Interviewer: The target is a WGR domain-containing protein from Chromatiaceae: MYSWIQTEKSLYYQAHLIKDLFGDWTLVSSWGSIDARRGRVRTTGVSSYEAGLERIKAIDRRRRQHGYQCVQGLSTSPTGEKRR

The starting nanobody, numbered sequentially, is: QVQLQESGGGLVMTGGSLRLSCAVSGRSLDEYAMAWFRQAPGKEREFVSGMLPGSDFTYSADSVKDRFTISRDKTKNTVYLQMNSLKPEDTAVYYCAASRSQFIFVLRRPESYDYWGQGTQVTVSS

Folding the sequences together gives this model.
Amino acid sequence: MYSWIQTEKSLYYQAHLIKDLFGDWTLVSSWGSIDARRGRVRTTGVSSYEAGLERIKAIDRRRRQHGYQCVQGLSTSPTGEKRR
Amino acid sequence: QVQLQESGGGLVMTGGSLRLSCAVSGRSLDEYAMAWFRQAPGKEREFVSGMLPGSDFTYSADSVKDRFTISRDKTKNTVYLQMNSLKPEDTAVYYCAASRSQFIFVLRRPESYDYWGQGTQVTVSS
């Protein structure tokens, strides 16, 4: 699961790369206002897990250009310290 | 199978502070979307504050966002709710909940949560 937040406008964008019941890779995208009980959802087929990851990288570039920050999924690991 | 156990409820005066704890056992709390809900007598269970799995991002209901803070301690596998500037209208049973869903648009709904604690009573007196 990958999540981007636009804090100033209280907006979110989320993407989840899943394998459906038929074994096909799909990208589930969702967006809206953090404060709303409803949002939008779109499902898109992708040819492979790796193609799905390339789509997610493109989403990340686009969301960052629109003032979003990634808060889940694409974070860099903390330096050197154990987290157990 | 994950189990949730709340603690830290009690009686507190208006303007006071209280910290609730939710001990998570069976699995890492980072596998779930964690949230606090509350239910006053005769009312529906309402969303208070939540956090995404494995993330520092948190979000809260407008009525509490300046006063309540959800947090976690990964070492203790425990979720907290710090409640400040308490008001009589905060009187309720507070529930910890965990969901396998990670989509924000459903995580404000109690129906989207698979696991629930027993609840802890918070009473705010005048």

Designer: All structures and outcomes here are predicted, and none is measured.

Interviewer: What does Arg108Ser do in the binder's CDR3?

Designer: Computed binding goes down. Arginine hydrogen-bonds to the backbone of the target's Ile34 and rests against Asp35. Serine keeps neither contact, probably because it is too short to reach that loop.

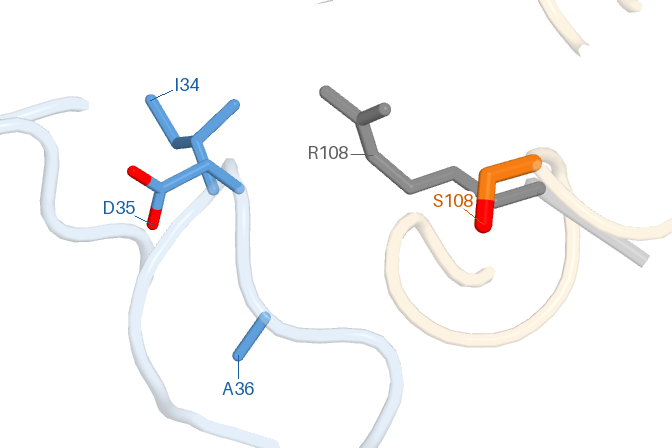
Arg108Ser near target Ile34 and Asp35, with the old side chain gray, the new one orange and target residues blue. Only one of the repeated predictions is pictured each time, with dashes for its possible hydrogen bonds; the text follows the consensus of the predictions, so the two can differ.

Interviewer: And Arg108Gly?

Designer: It is a poorer predicted binder than the incumbent, the best design so far. The same contacts vanish, and the binder's Phe105 leaves target Gly39. Both substitutions suggest that arginine's reach matters.

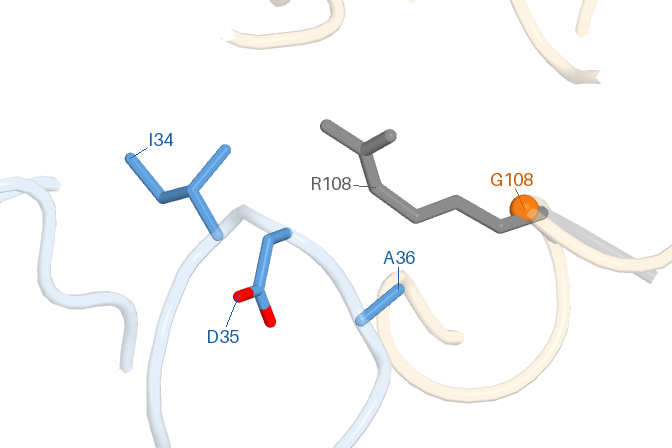
Arg108Gly beside target Ile34, Asp35 and Ala36.

Interviewer: What about Phe103Ser + Arg109Glu, both in CDR3?

Designer: This variant is predicted to bind more weakly. Phenylalanine covers the target's Met1, Gln14, Val28 and Ser30, whereas serine only grazes the first two. Glutamate removes a like-charge pairing with target Arg38 but gives up arginine's hydrogen bond to the Arg37 backbone. Either mutation could be responsible.

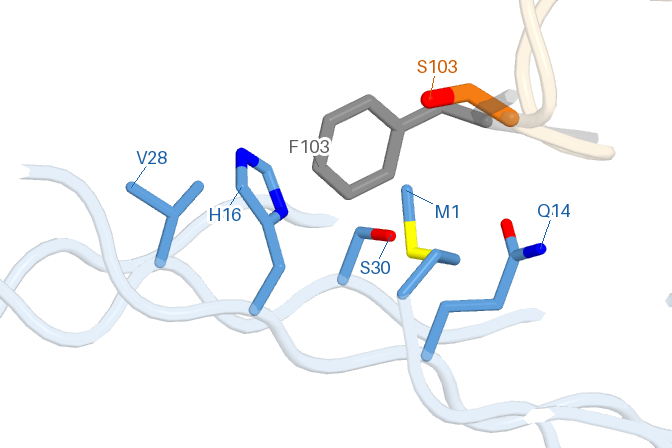
Phe103Ser with target Met1, Gln14, His16, Val28 and Ser30.

Interviewer: How does Phe57Met fare in CDR2?

Designer: Computed binding drops. The ring lies on a hydrophobic patch formed by the target's Ile5, Ile34 and Val71. Methionine misses Ile34, so a slender chain seems to cover the patch less well.

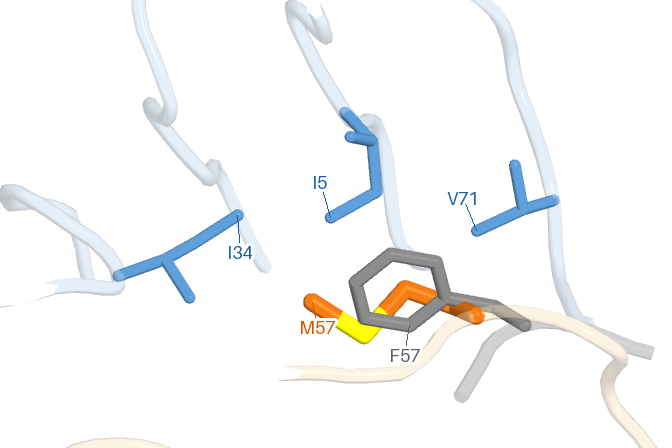
Phe57Met against target Ile5, Ile34 and Val71.

Interviewer: What happens with Leu52Glu, in the same loop?

Designer: It is a far poorer predicted binder. Leucine lightly brushes the target's Ser3, Gln14 and Gln72. With glutamate, no reliable binding arrangement emerges, so its contacts are unknown. Partly burying a charge may be costly here.

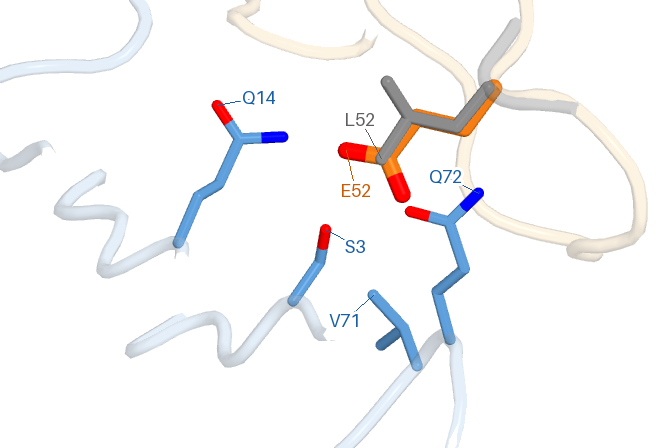
Leu52Glu laid onto the incumbent's pose, near target Ser3, Gln14, Val71 and Gln72.

Interviewer: And Leu52Val?

Designer: Computed binding falls. Valine sits more firmly against target Gln72 than leucine does, but CDR3 contacts shift: Phe103 loses target Gln14, and Phe105 trades Ser30 for Tyr12. Leucine's shape may help seat the neighbouring loop.

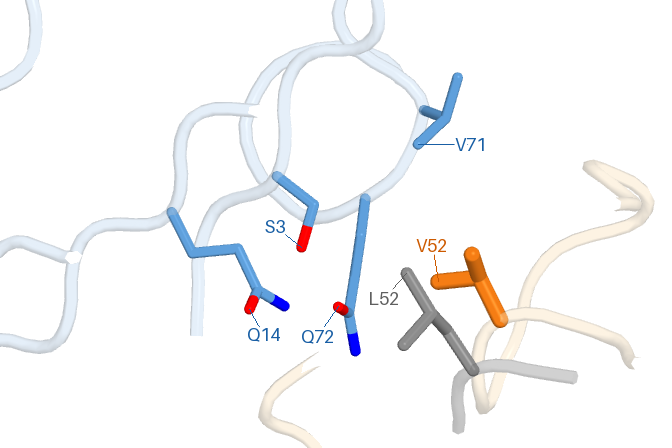
Leu52Val near target Ser3, Gln14, Val71 and Gln72.

Interviewer: What of Leu52Phe + Ser55Val, both in CDR2?

Designer: The pair is predicted to bind more weakly. Phenylalanine finds no lasting contact. Valine touches target Gln72 but lacks the hydroxyl that bonds serine to the Val71 backbone. The binder's Pro53 also loses its backbone hydrogen bond to Gln72. The two mutations' effects can't be separated.

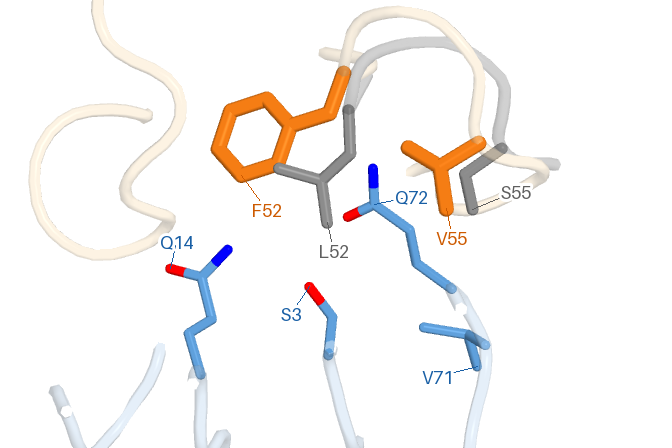
Leu52Phe + Ser55Val with target Ser3, Gln14, Val71 and Gln72.

Interviewer: Staying in CDR2, how about Phe57Leu + Tyr59Ser?

Designer: That makes a poorer predicted binder. Leucine retains only Ile5 of the target's hydrophobic patch. Serine replaces tyrosine's packing on target Ile34 with a hydrogen bond to its backbone, while the binder's Ser55 loses its bond to Val71. Removing both rings plausibly leaves the patch poorly covered.

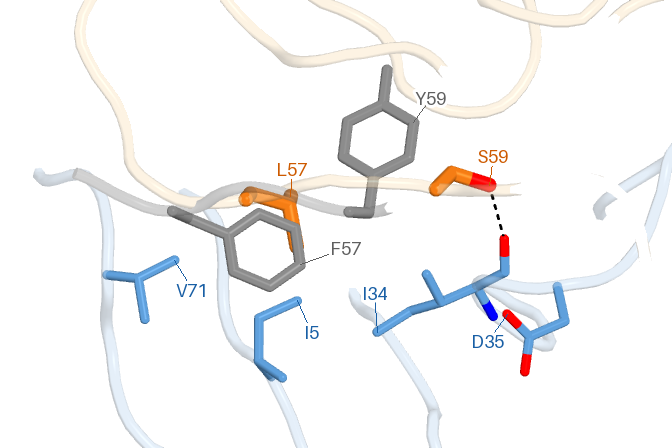
Phe57Leu + Tyr59Ser near target Ile5, Ile34, Asp35 and Val71.

Interviewer: And Phe57Trp?

Designer: Computed binding goes up, and this variant becomes the incumbent. Tryptophan meets the same target residues, Ile5, Ile34 and Val71. Its broader ring probably covers them more fully, which fits the losses with methionine and leucine.

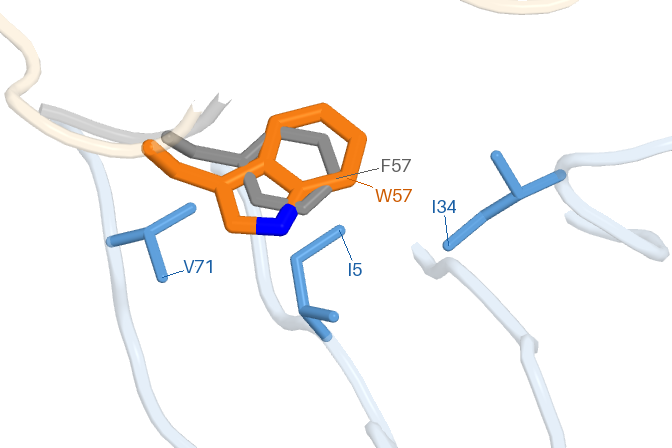
Phe57Trp against target Ile5, Ile34 and Val71.

Interviewer: What comes of Pro53Leu + Ser99Thr, in CDR2 and CDR3?

Designer: The variant is predicted to bind more tightly, so both mutations carry forward. Position 53 keeps its backbone hydrogen bond to target Gln72, and neither residue at 99 makes steady contact. Elsewhere, the binder's Tyr59 gains a hydrogen bond to Asp35, Ser55 meets Gln72 and Ile104 reaches Ile34, although Gln102 loses its bond to Gln72 and Phe103 leaves Val28. The loops may settle differently, but neither mutation can take sole credit.

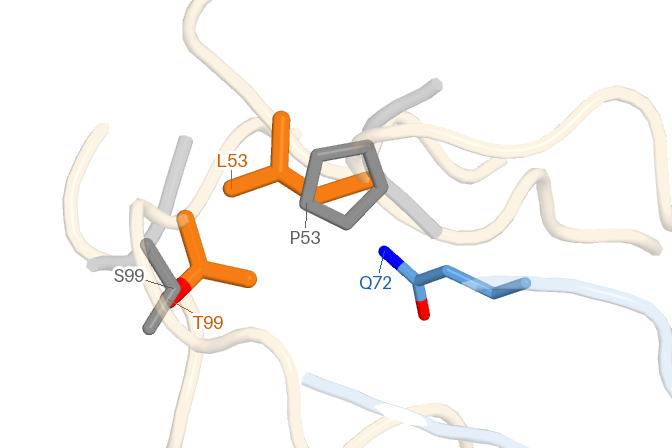
Pro53Leu + Ser99Thr, shown with target Gln72.

Interviewer: What does Ala33Asn do in CDR1?

Designer: Computed binding goes down. Neither residue makes lasting contact with the target, and CDR3 actually gains some packing, so the contacts don't explain this result.

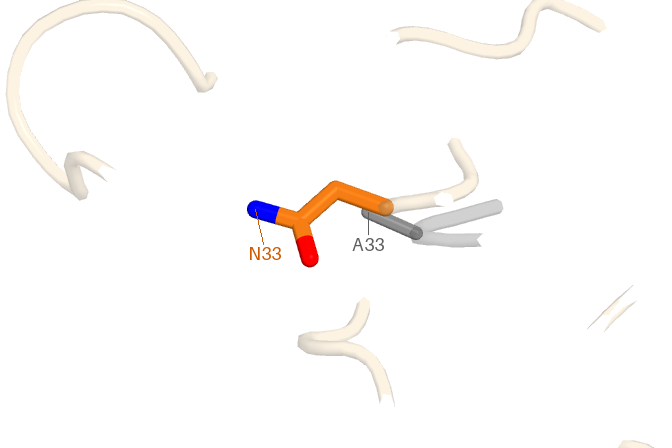
Ala33Asn, with no target residue close enough to draw.

Interviewer: How about Phe105Ala in CDR3?

Designer: It is a better predicted binder and takes over as incumbent. In the preceding incumbent, the ring only skims the target's Tyr12 and Ser30; alanine skims Tyr12 and Gln14. The binder's Phe103 now reaches His16, and Arg108 hydrogen-bonds to the Asp35 backbone. Shedding underused bulk may let the loop fit more closely.

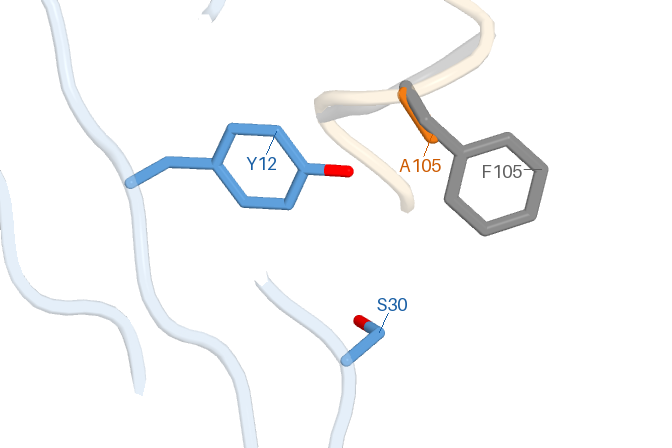
Phe105Ala near target Tyr12 and Ser30.

Interviewer: And Phe103Leu, nearby?

Designer: Computed binding is essentially unchanged, and the incumbent stays. Phenylalanine lies against the target's Met1 and His16, while leucine just brushes Met1 and Gln14. The binder's Arg109 gains packing on Arg37, which may compensate.

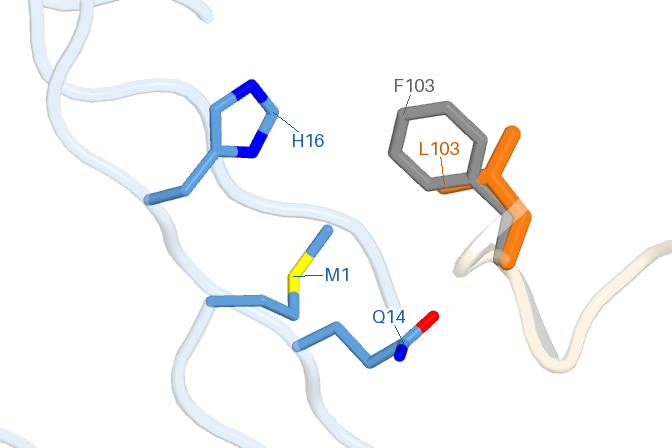
Phe103Leu with target Met1, Gln14 and His16.

Interviewer: What does Ser55Leu do in CDR2?

Designer: This variant is predicted to bind far more weakly. Leucine still touches target Gln72 but cannot make serine's hydrogen bond to the Val71 backbone. The binder's Leu53 and Gly54 lose their backbone bonds to Gln72, and Trp57 leaves Val71. As the valine variant also suggests, the small hydroxyl seems to fasten CDR2 to this strand.

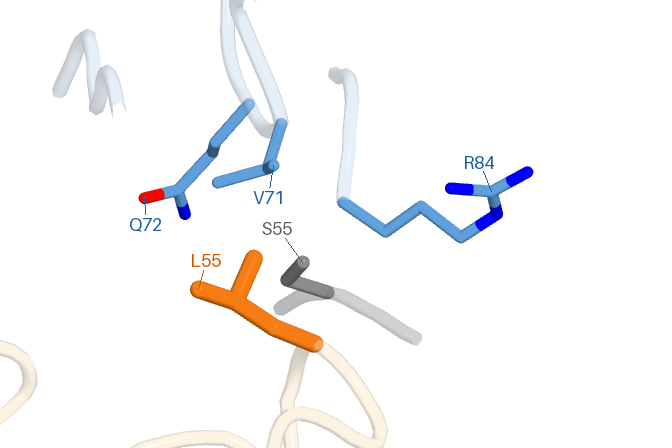
Ser55Leu near target Val71, Gln72 and Arg84.

Interviewer: What about Leu53Ala + Tyr59Asn in that loop?

Designer: Computed binding declines. Alanine preserves the backbone bond to target Gln72, though the binder's Gly54 loses its own. Asparagine hardly reaches target Ile34 and lacks tyrosine's hydrogen bond to Asp35. Tyrosine's loss is a plausible cause, but it isn't isolated.

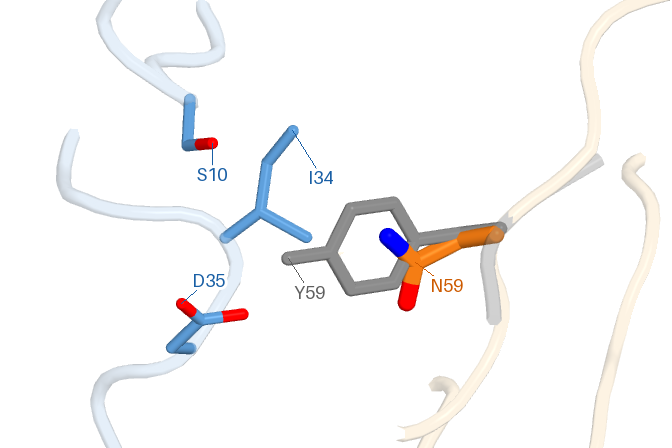
Tyr59Asn near target Ser10, Ile34 and Asp35.

Interviewer: And Leu53Lys + Arg108Gly, across CDR2 and CDR3?

Designer: It is a poorer predicted binder. Lysine keeps the backbone bond to target Gln72, but the binder's Gly54 and Ser55 lose their hold on that residue. Glycine abandons the target's Ile34 and Asp35. Arg108Gly alone lowers computed binding in the starting design, so it probably contributes here.

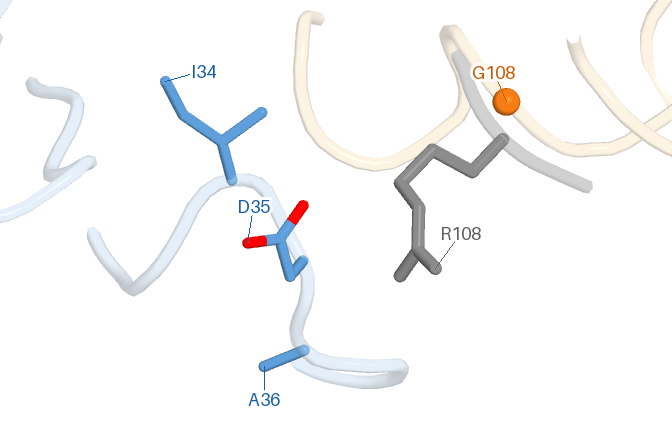
Arg108Gly near target Ile34, Asp35 and Ala36.

Interviewer: Which design comes out best?

Designer: The one carrying Pro53Leu + Phe57Trp + Ser99Thr + Phe105Ala. It is a far better predicted binder than the start, with a confidently modelled interface.

Its sequence is: QVQLQESGGGLVMTGGSLRLSCAVSGRSLDEYAMAWFRQAPGKEREFVSGMLLGSDWTYSADSVKDRFTISRDKTKNTVYLQMNSLKPEDTAVYYCAATRSQFIAVLRRPESYDYWGQGTQVTVSS

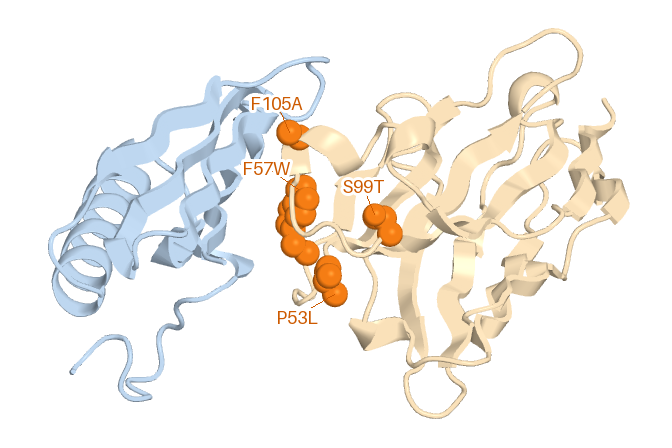
The final complex, with the target pale blue, the binder pale orange and side chains that differ from the start as orange spheres.

Interviewer: What does this target want from a binder?

Designer: The predictions favor a broad aromatic at binder position 57, covering the target's Ile5, Ile34 and Val71. They favor serine at 55, bonding to Val71 while the backbone at 53 and 54 holds Gln72. Tyrosine at 59 and a long arginine at 108 engage the target's Ile34 and Asp35.

In CDR3, Gln102 and Ile104 bond through their backbones to target Gln14, and Arg109 bonds to the Arg37 backbone. Position 103 accepts phenylalanine or leucine, and 105 does better with alanine than phenylalanine.

The predictions also favor keeping Leu52 and Ala33, despite their sparse contact. Above all, they argue against glutamate at 52 and hydrophobic bulk at 55, followed by smaller side chains at 57 and 108.